A tryptophan on a β-strand marked the site on CheW, a chemotaxis coupling protein from Alphaproteobacteria, against which a 68-residue, two-helix minibinder was modelled. All structures and binding effects described here came from computational prediction rather than measurement.

Target sequence: MSFGNDAAAPADGAAEGLVSIRIGRQAFGVPVLQVQDVIAQTAINRVPLGPPEVAGSLNLRGRIVTAIDMRRRLGMEPRGADDGFMSVIVERNGELYALLVDDVGDVLWLPQSSHEPPPITLSSEWRGLCSGLYRLEGELLLVLKVEEVLALSRHAPPAAATASGQATPAREPEPEPVETAA

Starting binder sequence: SEIERLIEVFRENARKQIETMEFLYRKMMESGGENAEIWRRYLEKDMEYFKEYVEAFLEELEELLRRQ

Backbone model:
Amino acid sequence: MSFGNDAAAPADGAAEGLVSIRIGRQAFGVPVLQVQDVIAQTAINRVPLGPPEVAGSLNLRGRIVTAIDMRRRLGMEPRGADDGFMSVIVERNGELYALLVDDVGDVLWLPQSSHEPPPITLSSEWRGLCSGLYRLEGELLLVLKVEEVLALSRHAPPAAATASGQATPAREPEPEPVETAA
Amino acid sequence: SEIERLIEVFRENARKQIETMEFLYRKMMESGGENAEIWRRYLEKDMEYFKEYVEAFLEELEELLRRQ
Repeated sequence: MSFGNDAAAPADGAAEGLVSIRIGRQAFGVPVLQVQDVIAQTAINRVPLGPPEVAGSLNLRGRIVTAIDMRRRLGMEPRGADDGFMSVIVERNGELYALLVDDVGDVLWLPQSSHEPPPITLSSEWRGLCSGLYRLEGELLLVLKVEEVLALSRHAPPAAATASGQATPAREPEPEPVETAA
Repeated sequence: SEIERLIEVFRENARKQIETMEFLYRKMMESGGENAEIWRRYLEKDMEYFKEYVEAFLEELEELLRRQ
């Protein structure tokens, strides 16, 4: 008999249940109670003039939900057209959103005593989107603040108005004549 | 008081863990096919963690009782 206190000690406070995900090569966690569903890759209806981090929308059992490209949300290089993704469905103010991520793993139960604040080497953008981290075997798992990830109406209006939506105005060839028939 | 505090912490943590199991169970039952299997796996992990937590609690309680 060798353990009594190897798991979470009873006095450590509640463990946090996190759905592990991967965005690019970085591990993140989403609080499990905030996850409405996890679904495999499905078709994304693109929205050409939306914010860059909005990939478009998808159909979740008859509901249309906004899809957020988490690589773009975090300032990473976009996923290639042939790269797979999974969707983590979350909710804010009664509306559903799909976080498009590279992979979804297991749920982890991590004791609160192991939680660390975001490291100072994290960019200011990531620090605003993460509540902290846990140290796992050989990597760090960053805990996402879902409410901040979904705060897309934060008004970066200079970007919306000035920066650059012009760089990729609608992929004009993509809108087929049948667009009005769909 | 040590024992009383340990029991109170356990009661609170166990309640939260069981509520999470109920959440995961509902997600599993509401889901079909592949999605149900993901939720079933998450429920299984929660149950495994809770078992270990209960065992750790009982071991700590027995230690405190021995010191009485």

That tryptophan, target W109, lay on the same strand as D106 and V107. The site also took in target L33, the stretch from V35 to I39, and the N-terminal region around P10. Each trial made two substitutions in the reference, meaning the best design up to that point, which was initially the starting binder.

## Trial 1: R41L and Y49K

Both substitutions fell in the binder's second helix, where R41 formed a salt bridge with target D106 and Y49 lay against target A15 and W109. The predicted verdict was a large loss. The variant could not be placed on the target with confidence, so its contacts were unknown. Leucine cannot pair with an aspartate, and lysine puts a charge where a ring had met nonpolar groups; either could have been responsible.

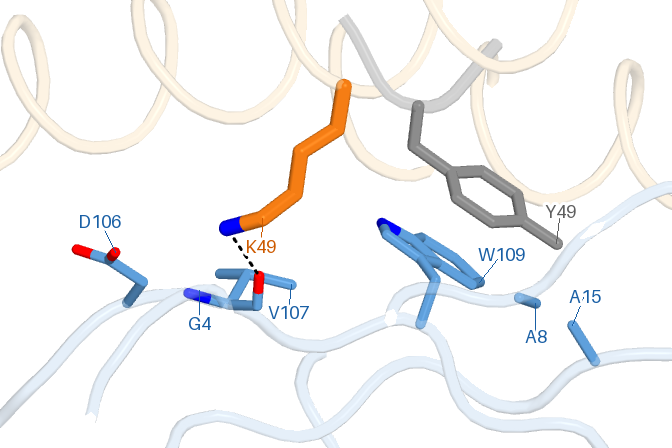
Y49K beside target A15, D106, V107 and W109, with the old side chain in gray, the new one in orange and target residues in blue. These views use one predicted model apiece and draw its polar contacts as dashes; the text goes by what most predictions agree on, which may be fewer bonds.

## Trial 2: K45L and F57W

In the second helix, K45 rested on target V107 and F57 on target P10. After K45L and F57W, the binder was predicted to hold the target far more loosely than the reference did. No reliable binding arrangement emerged. Both substitutions kept or added nonpolar character, so the earlier contacts offered no clear explanation, although branched leucine or bulky tryptophan may have fitted poorly.

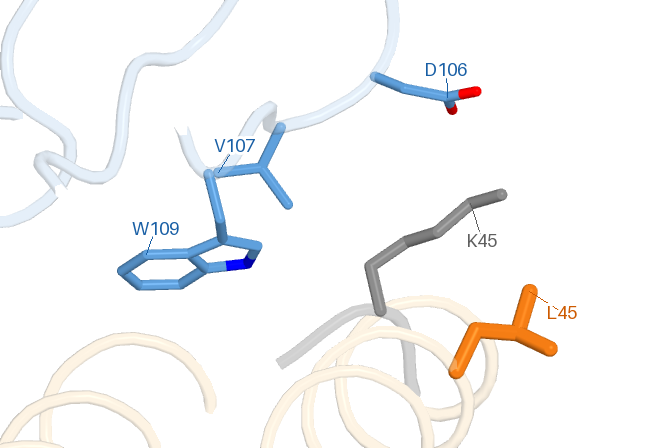
K45L near target D106, V107 and W109, with the variant overlaid on the reference pose.

## Trial 3: L6V and D46L

L6, in the binder's first helix, contacted target P10, while D46, in the second, lay against target W109. The computed binding of the L6V/D46L variant was judged worse than that of the reference. Binder L46 still met the tryptophan, but the shorter V6 only grazed the proline. That weakened contact may have explained the loss, though the effect of leucine at position 46 was not separated from it.

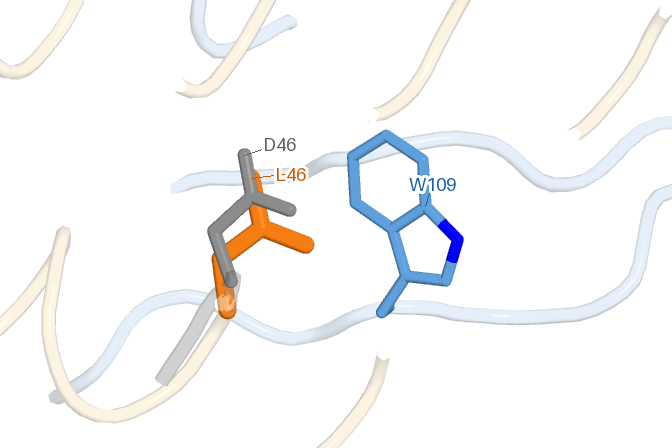
D46L next to target W109.

## Trial 4: F23Y and D46M

F23, in the first helix, sat against target L33, and D46 against target W109. According to the structural model, F23Y and D46M together increased binding. Binder Y23 kept the L33 contact and added a hydrogen bond to the backbone of target V35, while M46 reached both V107 and W109 of the target. Nearby, binder Y49 left target A15, gaining contact with L108 and a hydrogen bond to the V107 backbone. Binder N13 lost its hydrogen bond to target A14, and binder T20 its contact with target L33.

The added hydroxyl plausibly satisfied an exposed backbone group, and flexible, uncharged methionine probably suited the valine and tryptophan surface better than aspartate. Neither could be credited alone. Both were carried forward in the new reference.

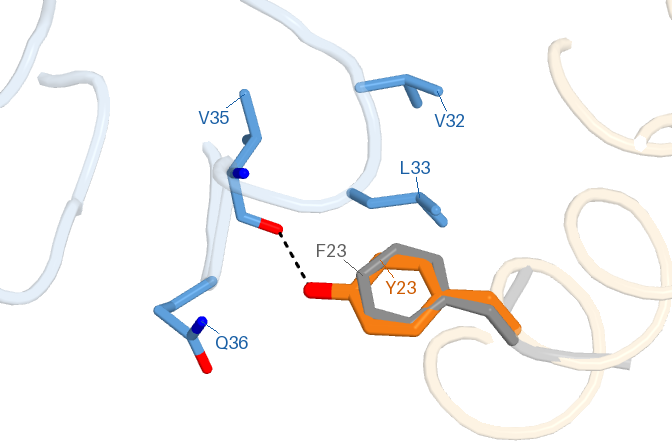
F23Y among target V32, L33, V35 and Q36.

## Trial 5: L24V and N35P

L24, in the first helix, made only slight contact with target V32, and N35, early in the second, hydrogen-bonded to the backbone of target V38. After L24V and N35P, the binder showed a loss in predicted affinity relative to the reference. Binder V24 remained marginal, and P35 merely brushed target D37, V38 and I39. Binder K27 also lost its bond to the backbone of target Q36, although binder W39 gained one to target D37 and T20 regained target L33. Proline cannot donate a hydrogen bond, so poorer pairing with the target backbone was a plausible cause.

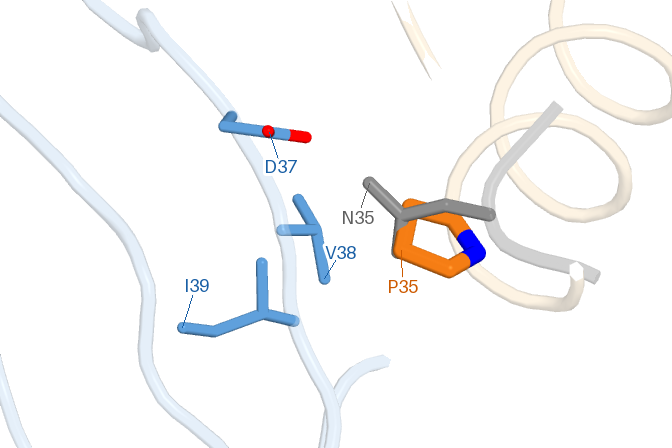
N35P beside target D37, V38 and I39.

## Trial 6: K16L and E52D

K16, in the first helix, lay against target W109, whereas E52, in the second, scarcely reached target A7. For K16L with E52D, the computed verdict was a large loss. The binder adopted a different pose, with L16 against target T42 and D52 lacking any stable contact. Lysine can lay its long chain across an aromatic ring while keeping its charge in water, and losing that arrangement may have helped dislodge the binder.

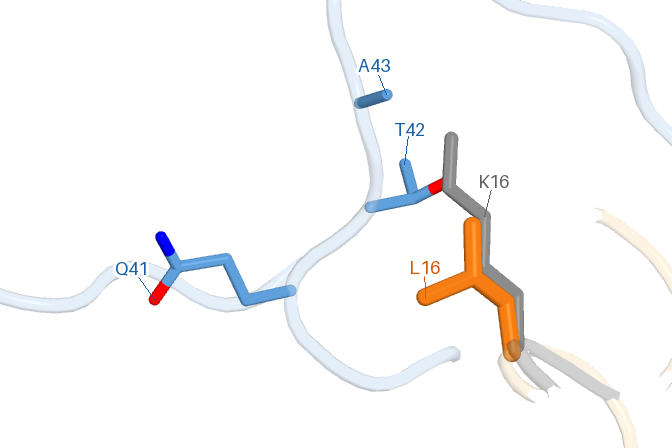
K16L near target Q41, T42 and A43, with the reference binder superposed on the variant's pose.

## Trial 7: Y42F and M46E

In the second helix, Y42 contacted target V19, D106 and V107 and hydrogen-bonded to the G105 backbone, while M46 covered target V107 and W109. With Y42F and M46E, the binder was expected to grip the target far more loosely than the reference did. The pose shifted, leaving binder F42 against target V35 through V38 and binder E46 just within reach of target I39. Removing the tyrosine hydroxyl and returning a charge to the nonpolar patch could each have disfavored the original placement.

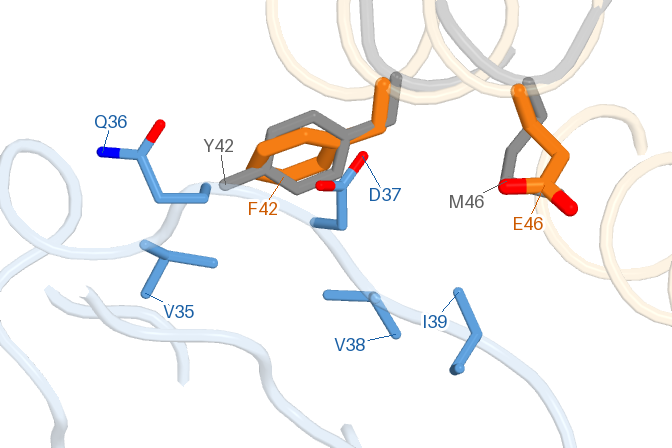
Y42F and M46E near target V35 through I39, with the reference binder superposed on the variant's pose.

## Trial 8: M46W and Y49G

M46 shared target V107 and W109 with Y49, one helical turn away, which also touched target L108 and hydrogen-bonded to target N5 and the V107 backbone. The modelled binding of the M46W/Y49G variant was judged far worse. Its position on the target was unresolved. Glycine removed the whole side chain and tends to destabilize helices, while a rigid tryptophan may not have fitted the space that methionine had occupied.

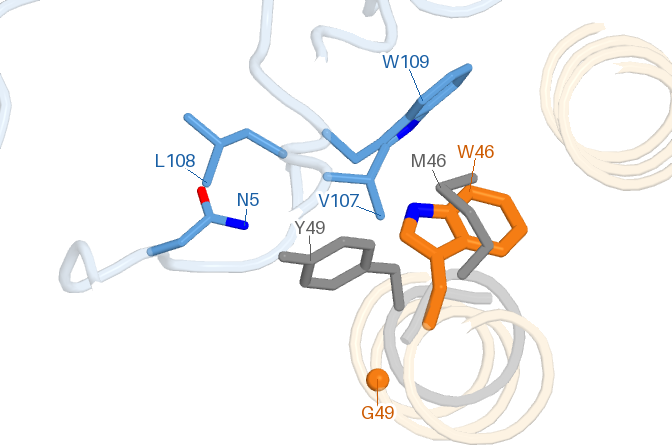
M46W and Y49G near target N5, V107, L108 and W109, with the variant overlaid on the reference pose.

## Trial 9: L6I and W39S

Binder L6 contacted target P10, and binder W39, in the second helix, spread across target V35, Q36 and D37. In the model, L6I and W39S sharply decreased binding. No dependable pose was obtained. Serine could replace little of the tryptophan's broad surface, making it the likelier cause, but the more conservative isoleucine substitution was not tested alone.

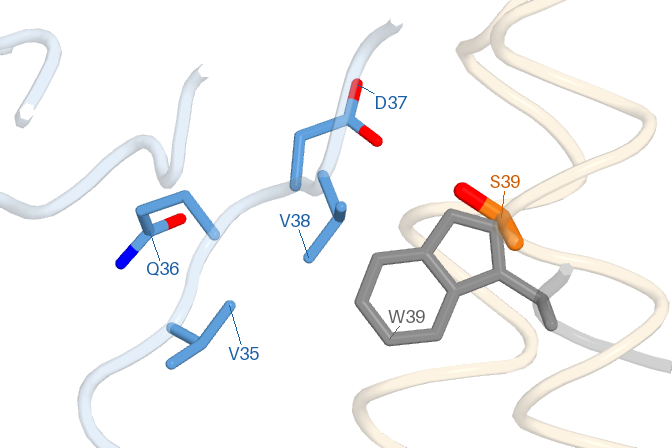
W39S beside target V35, Q36, D37 and V38.

## Trial 10: I38T and Y42V

In the second helix, I38 lightly touched target V38, and Y42 lay among target V19, D106 and V107, bonded to the G105 backbone. After I38T and Y42V, the binder showed a large drop in predicted affinity. The model found no convincing placement. Valine lacks both the reach and the hydroxyl of tyrosine, and both new residues are β-branched, which may also have weakened the helix.

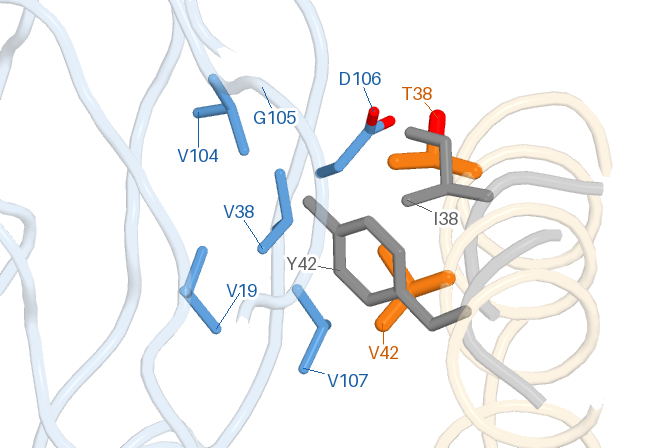
I38T and Y42V near target V19, V38, G105, D106 and V107.

## Trial 11: Y42R and Y49W

These substitutions replaced two second-helix tyrosines, Y42 bonded to the backbone of target G105 and Y49 to that of target V107. The predicted verdict on the pair was a large loss. The bound arrangement was too uncertain to interpret. Arginine and tryptophan can donate hydrogen bonds, but probably not with the geometry of a tyrosine hydroxyl. All three replacements of binder Y42 had now accompanied large losses, each alongside another substitution.

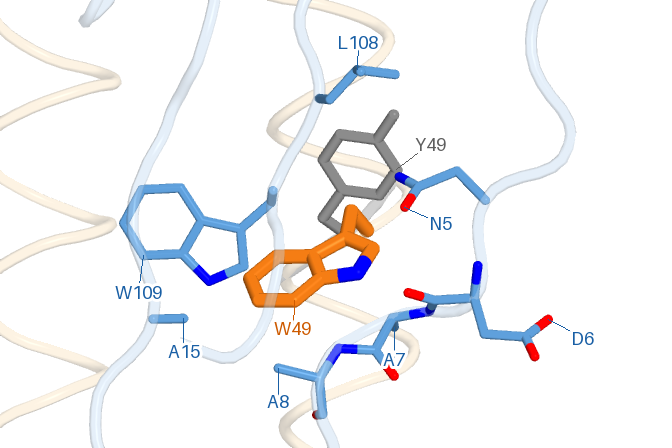
Y49W near target N5, A15, L108 and W109, with the variant overlaid on the reference pose.

## Trial 12: K16R and M46Y

Binder K16 and M46 met target W109 from different helices, with M46 also touching target V107. After K16R and M46Y, the binder was computed to hold on far more loosely than the reference did. No trustworthy pose resulted. Arginine preserved the charge, so crowding by the tyrosine seemed the likelier explanation, consistent with the earlier variant carrying tryptophan at position 46.

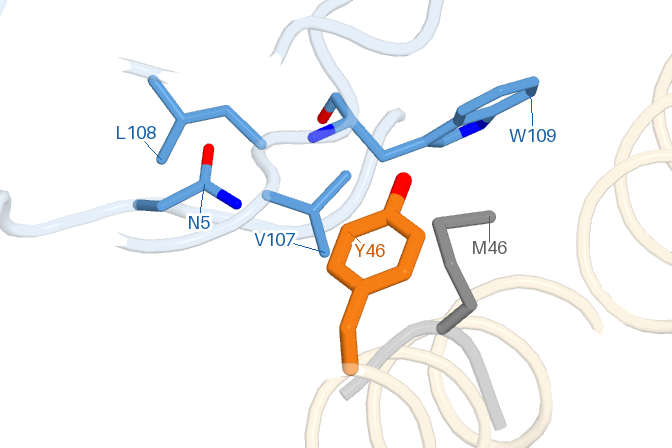
M46Y near target N5, V107, L108 and W109, with the variant overlaid on the reference pose.

## Trial 13: Y49W and F57Q

Binder Y49 lay along target V107 through W109 and bonded to target N5, while F57, farther along the second helix, now only skimmed target P10. The predicted binding of the Y49W/F57Q variant was judged far worse. Its placement could not be established. Tryptophan at position 49 had thus accompanied large losses with two different partners, suggesting that it was too bulky, although glutamine might also have disturbed the binder's own packing.

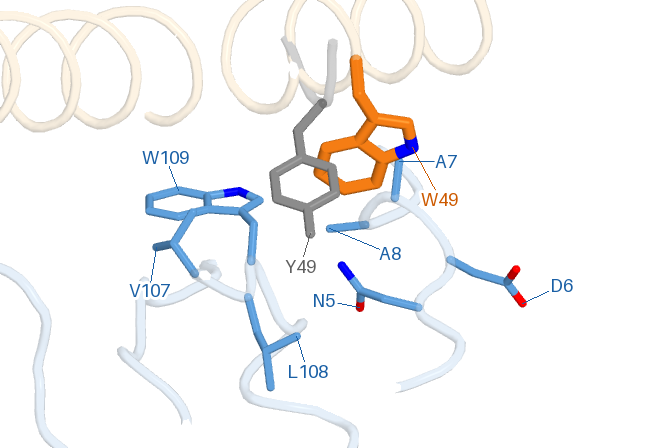
Y49W near target N5, V107, L108 and W109, with the variant overlaid on the reference pose.

## Trial 14: Q17M and Y49I

Q17, in the first helix, contacted target W109, as did Y49 alongside its contacts with target N5, V107 and L108. According to the model, Q17M and Y49I left binding about unchanged. Binder M17 and I49 both rested on W109, but the tyrosine's other contacts and hydrogen bonds were gone. Those bonds were apparently dispensable in this setting, perhaps because a moderately sized nonpolar residue sufficed or because methionine offset their loss. Neither substitution was retained from this trial.

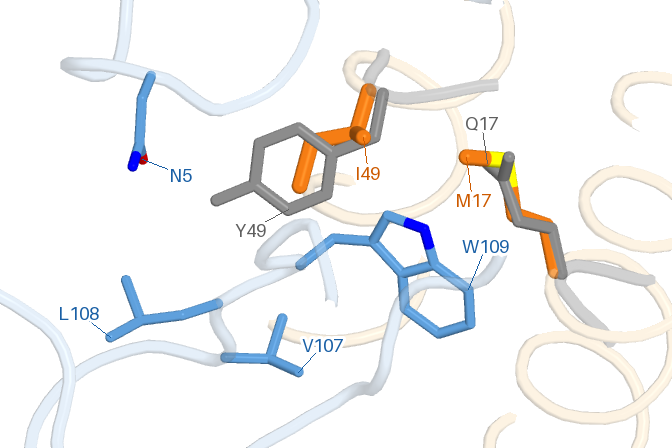
Q17M and Y49I near target N5, V107, L108 and W109.

## Trial 15: Q17M and Y53F

Binder Q17 lay against target W109, and Y53, in the second helix, against target A8 and P10. After Q17M and Y53F, the binder showed a gain in predicted affinity over the reference. Binder M17 kept the tryptophan contact, while F53 only brushed target A7 and A8, so the contacts did not explain the gain. Methionine may have suited the aromatic surface better than polar glutamine, but neither substitution was isolated. Both were carried forward.

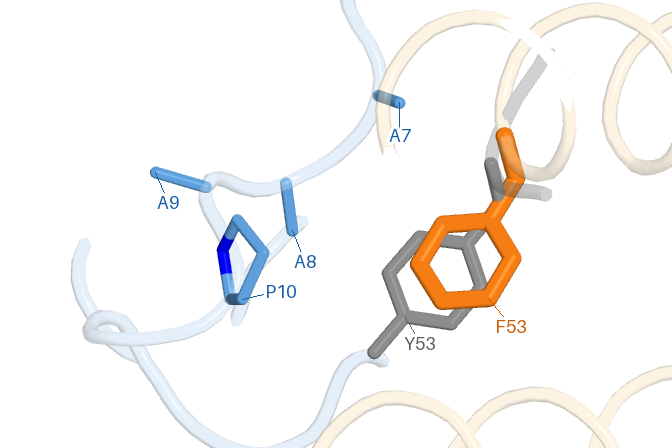
Y53F beside target A7, A8, A9 and P10.

## The resulting design

The best design overall came from trial 15 and carried Q17M, F23Y, D46M and Y53F. It was predicted to bind far better than the starting binder, with a confidently modelled interface.

Final binder sequence: SEIERLIEVFRENARKMIETMEYLYRKMMESGGENAEIWRRYLEKMMEYFKEFVEAFLEELEELLRRQ

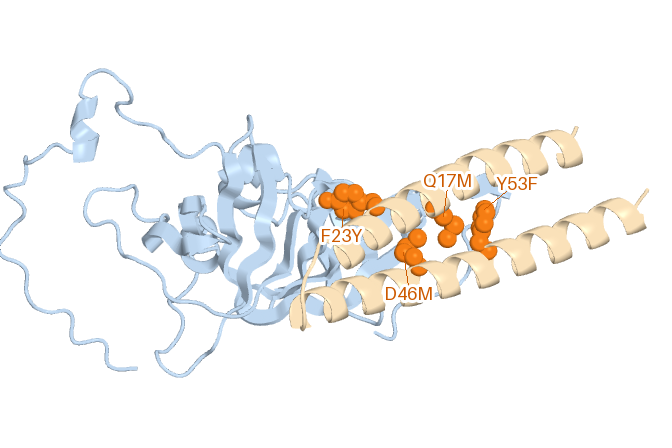
The whole final complex, with the target in pale blue, the binder in pale orange and side chains differing from the start as orange spheres.

## What the predictions favored

The predictions favored covering target V107 and W109 with flexible, largely nonpolar side chains: methionine at binder positions 17 and 46, and the aliphatic stems of K16 and K45. Position 49 suited tyrosine, with isoleucine tolerated alongside M17. Phenylalanine at 53 accompanied a gain despite making little contact.

Around this patch, the favored design paired polar groups with the target backbone, through binder Y42 to G105, Y49 to V107, Y23 to V35, K27 to Q36, and N13 to G13 and A15. Binder W39 supplied a broad ring against target V35 through D37, and binder N35 hydrogen-bonded to target D37.

Because substitutions came in pairs, the cautions for individual positions remained inferences. The predictions argued against replacing binder Y42, shrinking W39 or putting proline at 35. They also disfavored acidic or large aromatic residues at 46, and lysine, glycine or tryptophan at 49.